# Covering the Helical Face of SecB

## The surface in view

We began with the target: the protein-export chaperone SecB from Flavobacteriales, which helps keep proteins unfolded for export. The patch covered here was largely nonpolar, built from helix and strand residues rich in aromatic side chains, with a few polar and positively charged groups among them. The binder was an 89-residue minibinder that met this patch mostly with three helices.

Target sequence: MNQASFKFINYKVVNFSFNSDNIKGEDISIKLDPSGVYSVNDKTFTLSFNFYAFNKQESHNEHFVYCEMQADFKFSDDVINLESIPNYFYPNCIAIVFPYLRSFISSLTIQANLKPIILPTMNLTSLSNPLQQNTTQR

Starting binder sequence: GKEIKKKTEIKFTLENGKEIIITVELTKEGEVILSSSEPTPEMIYYFDLLKEFGLSFENFTKNFSVLVSYLEKDFGEEVIKKEIIKEEN

This is the structural model for those sequences.
């Protein structure tokens, strides 16, 4: 039996950009940075995904696609700090939101008349561990 | 193949009284299959993506958070009851 429960509230794209001047070739690299903020007073966890697409010889600072997606999760009152967030939350919140990010990125690149970028299925641990490490409390 | 090693049926009751059965199956080859008594195009698309992400059979059947989150978003109603109605091992 889990000691805490959470509810997915919604997601939103906070910001995105497309800059065709930064397309420098056919070899594409991506960077996906998960992070989180837990608001104790609101019992709300905000997951952030920062996504970058750029050419392999460049860095993410010279991206031609950028997207920041955020998602909110509401916890029960017994989740009073980061340590009380159950460990299964980190992979599960990523699994809940990742399909929406993948869908948005593919739609954006299709509509921009680019070769579509389909965000690959990623190893869940490669995202959930950095998320947990990059989660802060306020 | 198509031979099923494990199967769990979960009934979710929404606040308006609607009941949705989600079936989680594990094939002998290790594939997790999700299906719904009330499939929508969005649900089918989402289930296929969740399967590709590689969550385990146990993740879906011992913790309902992913399924509940999707059902509430797709139907716009809260899930008020979750009940395992069938298990096959």
């Amino acid at each position: 039996m889990n000691q805490a429960s959470f509810k997915f509230i919604n997601y939103k794209v906070v910001n995105f950009s497309f800059n065709s001047d930064n397309i420098k070739g056919e070899d594409i690299s991506i960077k996906l940075d998960p992070s989180g903020v837990y608001s104790v007073n609101d019992k709300t966890f905000t997951l952030s995904f920062n996504f970058y697409a750029f050419n392999k010889q460049e860095s993410h600072n010279e991206h031609f696609v950028y997207c920041e997606m955020q998602a909110d999760f509401k916890f029960s009152d017994d989740v009073i700090n980061l340590e009380s967030i159950p460990n299964y939350f980190y992979p599960n919140c990523i699994a809940i939101v990742f399909p929406y990010l993948r869908s948005f990125i593919s739609s954006l690149t299709i509509q921009a008349n680019l070769k579509p970028i389909i965000l690959p299925t990623m190893n869940l641990t490669s995202l959930s561990n950095p998320l947990q490490q990059n989660t802060t409390q306020r | 193949g198509k031979e099923i090693k494990k199967k769990t049926e979960i009934k979710f009751t929404l606040e308006n009284g609607k009941e949705i059965i989600i079936t989680v199956e594990l094939t002998k080859e290790g594939e997790v299959i999700l299906s719904s008594s009330e499939p929508t195009p969005e649900m089918i698309y989402y289930f296929d993506l969740l399967k590709e992400f590689g969550l385990s059979f146990e993740n879906f059947t011992k913790n309902f958070s992913v399924l509940v989150s999707y059902l509430e978003k797709d139907f716009g109603e809260e899930v008020i009851k979750k009940e395992i109605i069938k298990e096959e091992n």

On the target, A95, I96, F98 and P99 formed the greasy center, with L124 on one side and F6 and F8 on the other. N92 offered a polar contact, while K7 and R102 carried positive charge. The starting binder answered with nonpolar side chains on helix 1, small or polar ones on helices 2 and 3, and E52 and E72 paired with R102 and K7.

Structures and outcomes alike were computed, not measured: each verdict on binding was a prediction drawn from a modeled interface. Every mutant was compared with the parent, meaning the best design so far.

## Around N92 and A95

The first mutant carried two changes, L50F and N59W. In the parent, L50 on helix 1 touched the target's A95, and N59 on helix 2 hydrogen-bonded to the target's N92. Predicted binding was weaker, so the parent stayed. The mutant's model was too uncertain to read new contacts from. Perhaps the large ring of W59 fitted poorly where a small amide had met N92.

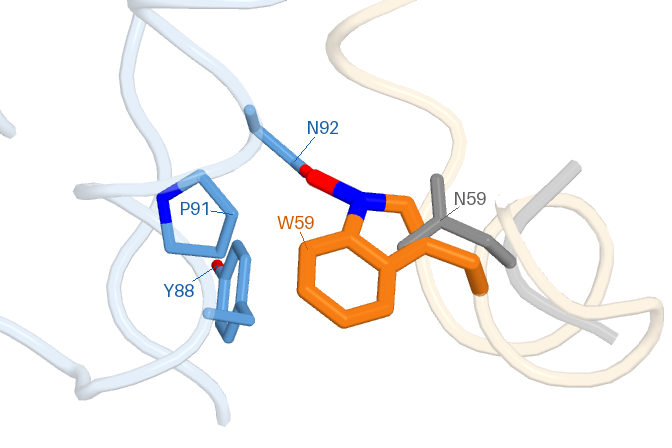
Close-up of N59W, with the old side chain in gray, the new one in orange and the target's Y88, P91 and N92 in blue. The close-ups each come from a single predicted structure, whose polar contacts are dashed; the discussion ignores those that don't recur across predictions.

The second mutant combined S65N and V66L, neighbors on helix 3. S65 had packed against the target's F6 and hydrogen-bonded to N92, while V66 had rested on N92 and I96. Predicted binding was reduced, and neither change was kept. No trustworthy placement emerged for either new residue. Since N65 stayed polar and L66 stayed nonpolar, simple chemistry gave no clear reason for the loss.

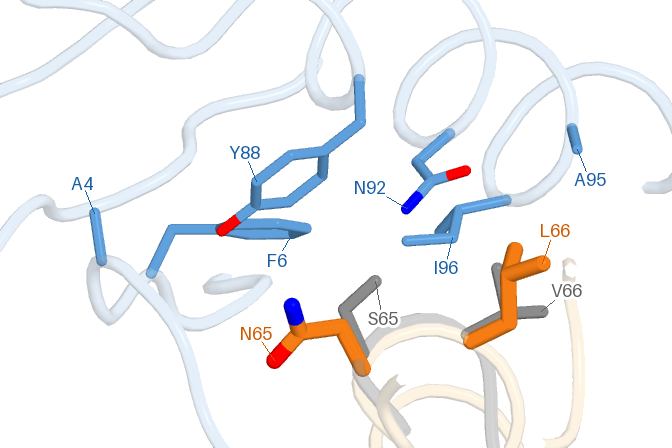
Close-up of S65N and V66L near the target's F6, N92 and I96.

## The F98–P99 corner and the rim

Next came three changes together: L49F, S69T and Y70F. On helix 1, L49 had touched the target's P99 and R102. On helix 3, S69 had packed against F8 and I96, and Y70 had only grazed Y100. Predicted binding was far stronger, and all three changes entered the new parent.

F49 now reached the target's A95, F98, P99 and T121. T69 kept both of its predecessor's contacts, and F70 had no steady one. Elsewhere, the binder's F53 gained a backbone-to-backbone hydrogen bond with L124 but lost F98; L55 reached P91; S65 lost its hydrogen bond to N92; and K73 lost Y11. The broader aromatic surface of F49 may have helped, but the three changes were never separated.

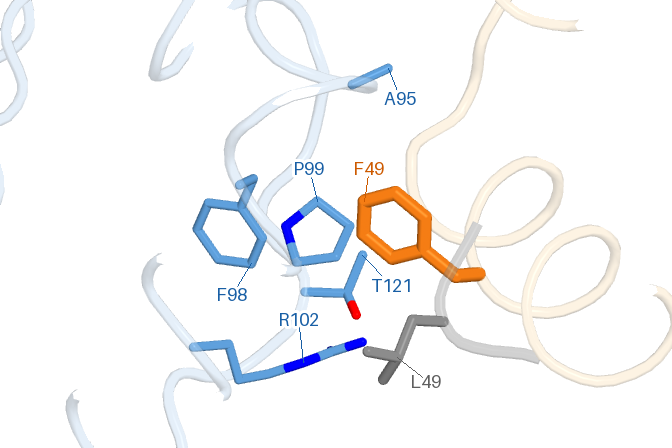
Close-up of L49F with the target's A95, F98, P99, R102 and T121.

The following mutant changed two residues away from the contact surface, S37D in a loop and D74K on helix 3. Neither old residue had a steady contact with the target. Predicted binding was stronger, and both changes were carried forward. The new residues touched nothing either. Around them, F53 picked up the target's N123, S65 regained its hydrogen bond to N92, V66 let go of I96, and K73 let go of Y100. These small shifts did not clearly explain the gain.

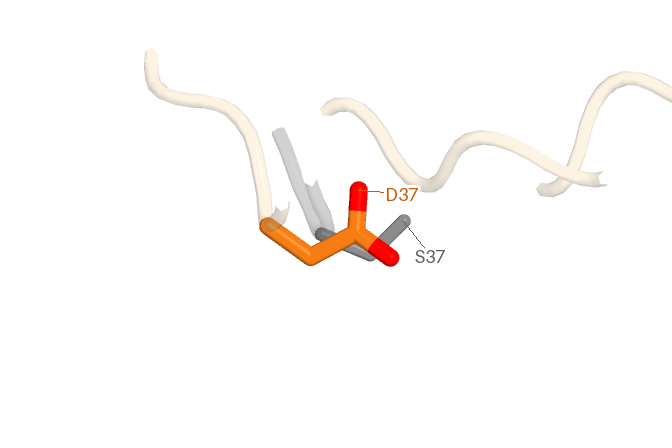
Close-up of S37D, with no target residue close enough to be drawn.

## Between P91 and L124

We then returned to helix 1 with F49R and F53W. F49 had covered the target's A95, F98, P99 and T121. F53 had packed against P91, I94, A95, N123 and L124, and its backbone had hydrogen-bonded to that of L124. The pair was predicted to diminish binding severely, and the parent stood. The modeled pose was too unsure to supply contacts. A likely problem was the positive charge of R49 beside such nonpolar neighbors.

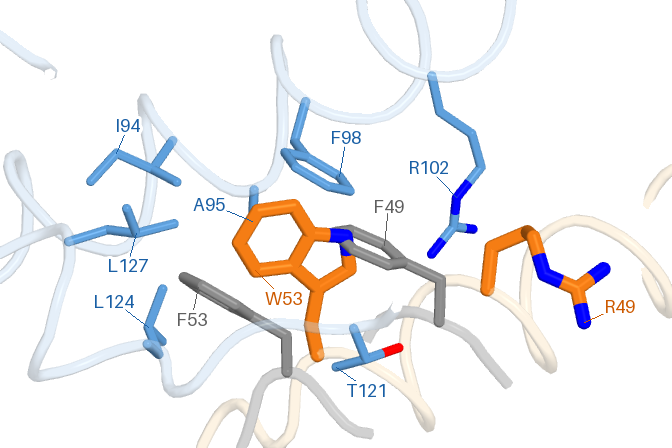
Close-up of F53W and F49R with the target's A95, F98, T121 and L124 among the residues drawn.

Another mutant paired F53W with N59H and N63H. F53 had the contacts just described, N59 had its hydrogen bond to the target's N92, and N63 had packed against Y88. Predicted binding was far weaker, so none of the three was retained.

This time the contacts could be read. W53 kept all the target residues F53 had packed against, added M122 and L127, and hydrogen-bonded through its side chain to the backbone of P91, though the backbone bond to L124 was gone. H59 kept N92 and added Y88; H63 kept Y88 and hydrogen-bonded to Q3. More contacts came with a poorer prediction, and the contacts alone did not say why.

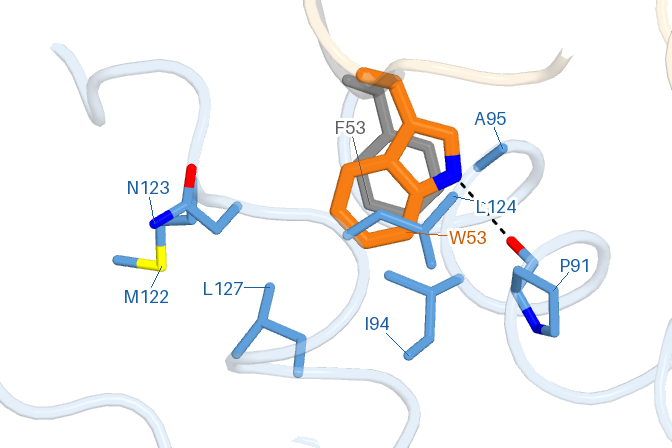
Close-up of F53W with the target's P91, I94, A95, M122, N123, L124 and L127.

The next mutant joined F53Y to S65M. F53 still filled the area between the target's P91 and L124, while S65 touched F6 and hydrogen-bonded to N92. Predicted binding was improved, and both changes became part of the parent.

Y53 preserved every contact of F53, including the backbone bond to L124, and its side chain added a hydrogen bond to the backbone of P91. M65 spread over the target's F6, F73, F89, N92, C93 and I96. The long, nonpolar side chain of M65 probably suited that greasy surface, although this mutant could not divide the credit.

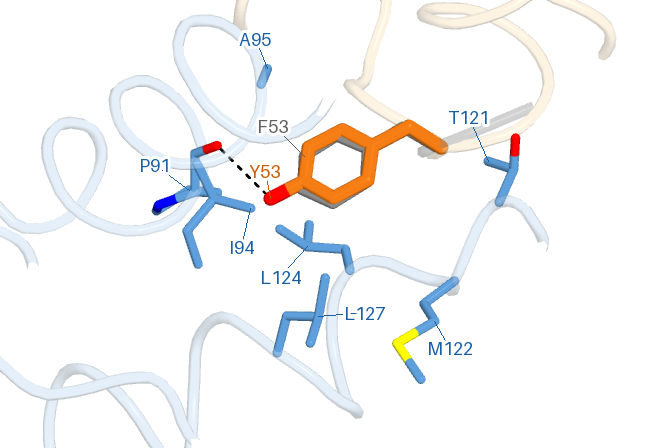
Close-up of F53Y with the target's P91, I94, A95, T121, M122, L124 and L127.

We moved to the turn after helix 1 with G54W, joined by F64D at the start of helix 3. G54 had come only just within reach of the target's L124, and F64 had no lasting contact. Predicted binding dropped far below the parent's, and the parent was kept. No dependable pose was available. W54 put the bulkiest side chain where there had been none, so crowding was a reasonable suspicion.

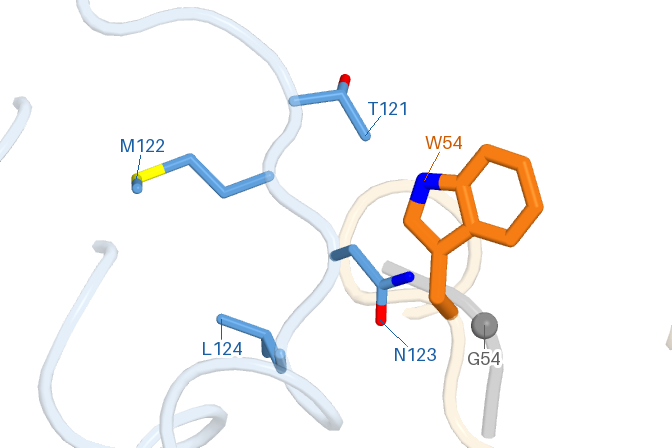
Close-up of G54W with the target's T121, M122, N123 and L124.

## From N92 across to F98

N59F and V66R were tried together. N59 had hydrogen-bonded to the target's N92, and V66 had packed against that same residue. The mutant was predicted to diminish binding by a wide margin, leaving the parent in place. Its contacts could not be read with confidence. F59 had no polar group in its side chain with which to replace the hydrogen bond to N92, which may have counted against it.

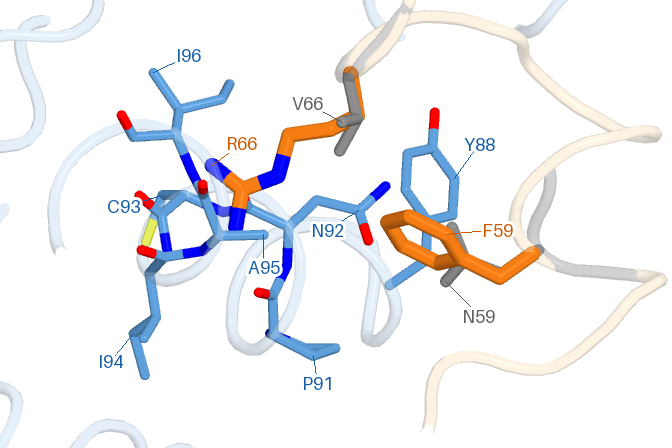
Close-up of V66R and N59F, laid onto the earlier design's pose, with the target's Y88, N92 and I96 among the residues drawn.

A triple mutant followed: F49M, Y53V and M65E. F49 had covered the target's A95, F98, P99 and T121; Y53 had spanned P91 to L124, with hydrogen bonds to the backbones of both; M65 had sat among F6, F73, F89, N92, C93 and I96. Predicted binding was far weaker, and the parent was unchanged. Once more the model offered no firm placement. The negative charge of E65 was probably unwelcome beside those aromatic residues.

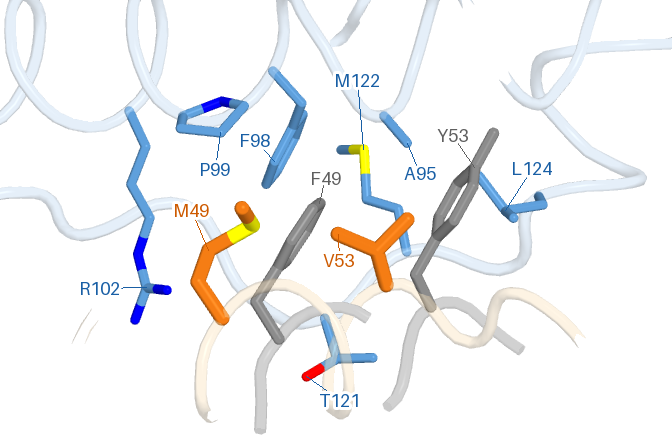
Close-up of Y53V and F49M with the target's A95, F98, T121 and L124 among the residues drawn.

F49L and M65R came next, the first restoring the starting residue. F49 and M65 had the same broad, mostly nonpolar contacts as before. Predicted binding was again much reduced, and both changes were dropped. The new side chains could not be placed reliably. R65 brought a charge to the same greasy patch, a plausible cost, but L49 could have contributed as well.

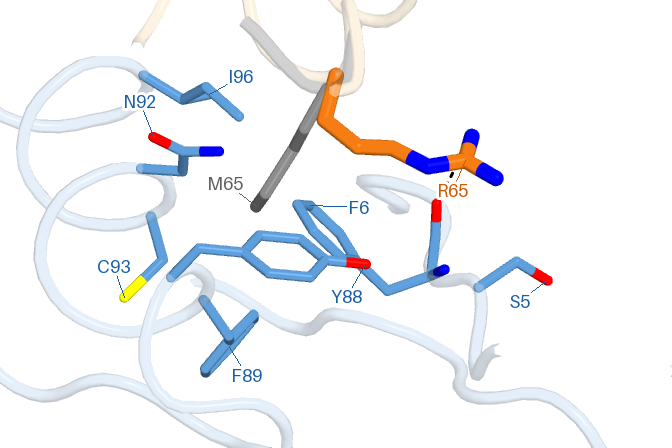
Close-up of M65R with the target's F6, Y88, F89, N92, C93 and I96 among the residues drawn.

The next mutant altered both helix 1 aromatics, with F49V and Y53M. F49 had touched the target's A95, F98, P99 and T121, and Y53 had held its span from P91 to L124. Predicted binding was far weaker, and the parent remained.

Here the new contacts were legible. V49 kept only F98 and P99. M53 touched A95 and F98 and kept the backbone bond to L124, but lost the side-chain bond to P91's backbone. Nearby, the binder's Y46 moved its hydrogen bond from the backbone of A95 to that of I96 and touched Y100, Y45 bonded to the backbone of P99, and N63 lost both Y88 and N92. Without the two rings, the helix probably covered too little nonpolar surface.

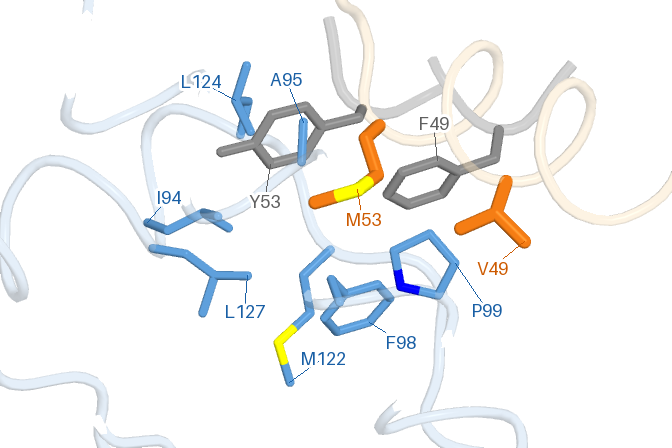
Close-up of Y53M and F49V with the target's A95, F98, P99 and L124 among the residues drawn.

## Y88, N92 and back to the corner

We turned to the polar pair with N59T and N63L. N59 had hydrogen-bonded to the target's N92; N63 had done the same while packing against Y88. The combination was predicted to diminish binding strongly, and the parent held its place. The pose was too doubtful for a contact list. L63 could not hydrogen-bond through its side chain, a likely drawback next to N92.

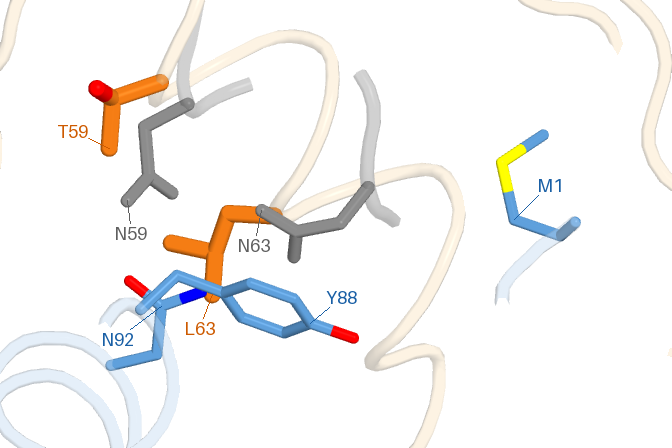
Close-up of N63L and N59T, laid onto the earlier design's pose, with the target's M1, Y88 and N92.

F49M returned, now with N63I. F49 had covered the A95-to-T121 area of the target, and N63 had met Y88 and N92. Predicted binding was far weaker; neither change was adopted. No clear contacts could be assigned. M49 was nonpolar but had no ring, so greasiness alone may not have been enough there, though I63 had also given up a polar group.

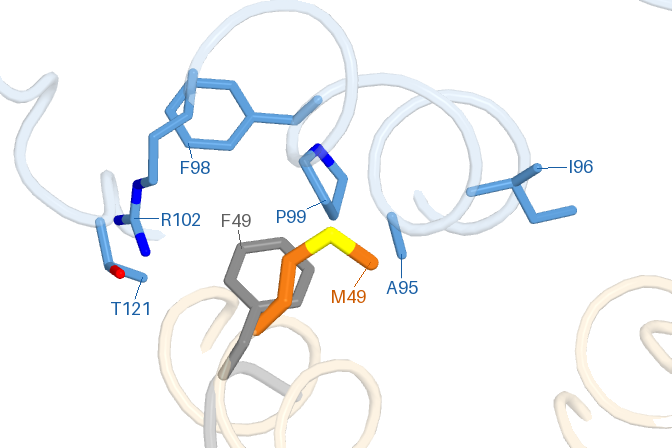
Close-up of F49M, laid onto the earlier design's pose, with the target's A95, I96, F98, P99, R102 and T121.

The next mutant held F49G, F60L and T69D. F49 had its usual contacts at the target's F98–P99 corner, F60 on helix 2 had no steady contact, and T69 had packed against F8 and I96. Predicted binding was greatly reduced, and the parent went on unaltered. The model left the new arrangement unresolved. G49 had no side chain to cover the corner, probably a serious loss.

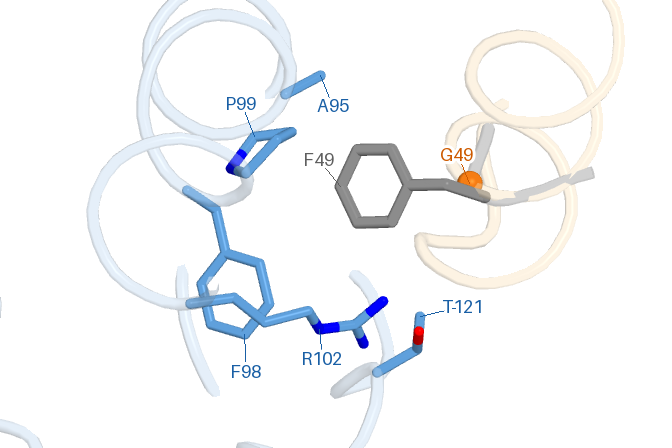
Close-up of F49G, laid onto the earlier design's pose, with the target's A95, F98, P99, R102 and T121.

F49W was then combined with G54V. F49 had packed against the target's A95, F98, P99 and T121, and G54 had barely met L124. Predicted binding was much weaker, so the parent stayed. Again, no new contacts could be stated with confidence. W49 kept an aromatic ring but a larger one, and it may simply have been too big.

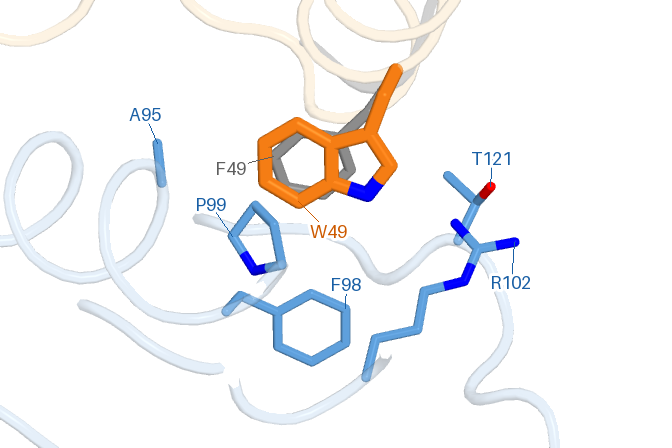
Close-up of F49W with the target's A95, F98, P99, R102 and T121.

## The L124 and T121 edge

Y53F was paired with K62R. Y53 had packed against the target's P91, I94, A95, N123 and L124, with a side-chain hydrogen bond to P91's backbone and a backbone one to L124. K62 had no steady contact. Predicted binding was essentially unchanged, and the parent was retained.

F53 kept all the packing and the bond to L124, losing only the bond to P91. R62 just reached the target's Q3. The ring at 53 therefore seemed to matter more than its hydroxyl, unless R62 had masked a small loss.

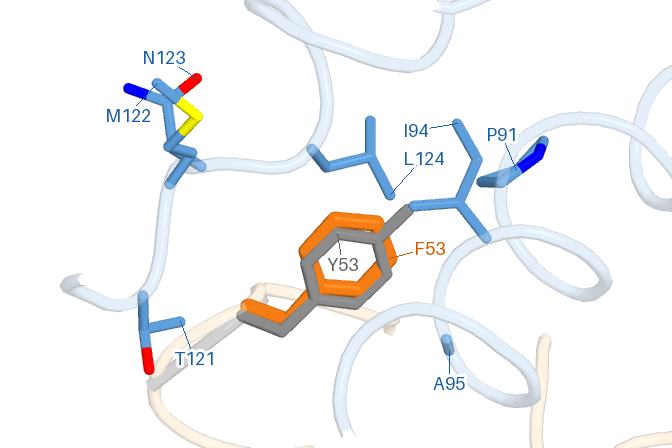
Close-up of Y53F with the target's P91, I94, A95, T121, M122, N123 and L124.

Another triple mutant brought E52M, N63D and M65F. E52 on helix 1 had packed against the target's T121 and hydrogen-bonded to it, N63 had met Y88 and N92, and M65 had covered the patch from F6 to I96. Predicted binding was far weaker, and all three changes were set aside. Their positions could not be modeled with confidence. M52 was a poor substitute for a polar partner to T121, which may be part of the reason.

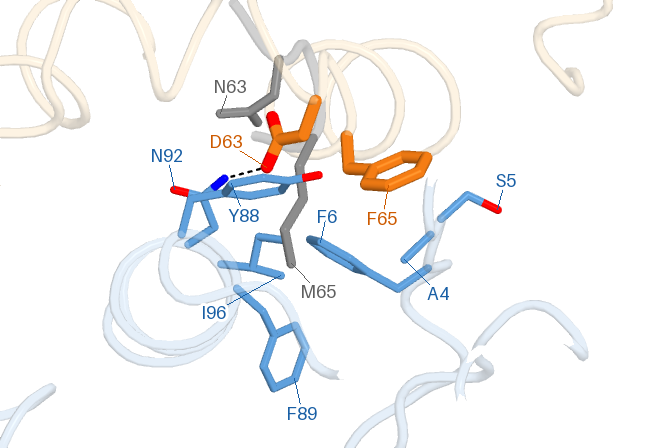
Close-up of M65F and N63D with the target's F6, Y88, F89, N92 and I96 among the residues drawn.

Then came L50F with L55Q. L50 had lightly touched the target's A95, and L55, in the loop after helix 1, had packed against P91. Predicted binding was far weaker, and the parent survived. The contacts were too uncertain to describe. Q55 placed a polar group where a nonpolar one had met P91, a possible cost.

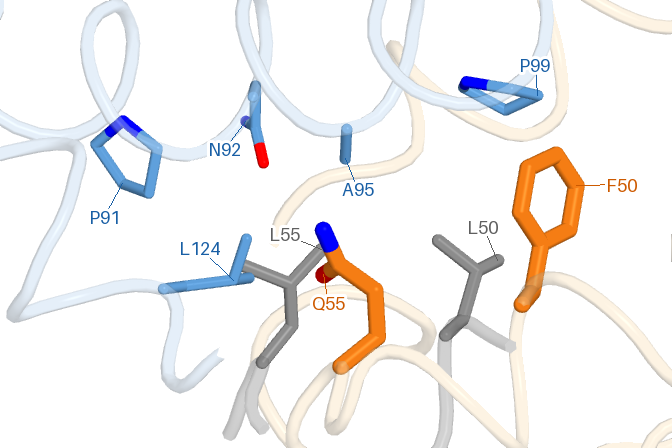
Close-up of L55Q and L50F with the target's P91, N92, A95, P99 and L124.

## The complex as a whole

The best design overall was thus the parent established by F53Y and S65M. It also carried L49F, S69T, Y70F, S37D and D74K, and its predicted binding was far stronger than the starting design's.

Best binder sequence: GKEIKKKTEIKFTLENGKEIIITVELTKEGEVILSSDEPTPEMIYYFDFLKEYGLSFENFTKNFMVLVTFLEKKFGEEVIKKEIIKEEN

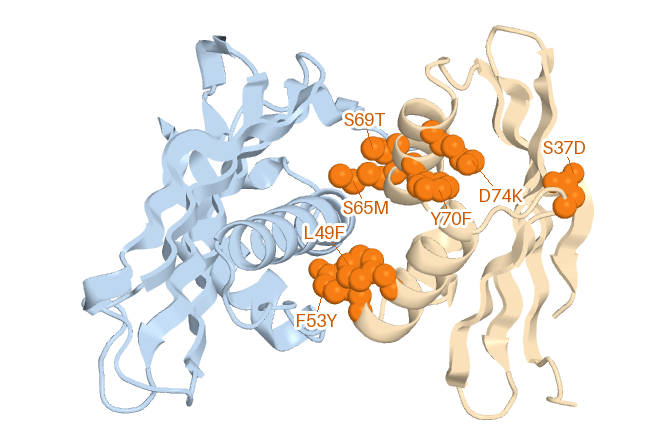
The whole complex, with the target in pale blue, the binder in pale orange and the side chains that differ from the start as orange spheres.

## What this surface asks of a binder

The predictions favored a nonpolar, aromatic helix 1 against the target's A95, F98, P99 and L124. At 49, F was preferred: R, M, L, V, G and W all appeared in far weaker mutants, though always alongside other changes. At 53, either F or Y seemed to serve, while W, V and M fared poorly in combination.

On helix 3, a long, flexible, nonpolar side chain looked best at 65, where M covered F6, F73, F89 and I96. Mutants with N, E, R or F there all did worse than their parents. At 66, V was favored over L or R, and at 69 a small side chain such as T over a charged D, again without isolated tests.

Near N92 and Y88, the predictions favored keeping N at both 59 and 63. Every replacement tried there accompanied a loss, even H59, which kept the hydrogen bond to N92. E52 suited T121, and E72 kept its salt bridge with K7 in the best design, although position 72 was never varied.

What to avoid, then, is charge facing the greasy center, bulk at G54, a larger ring at L50, and a polar side chain at L55. It also pays not to judge by contact count alone: the W53 mutant touched more of the target and was still predicted to bind far more weakly.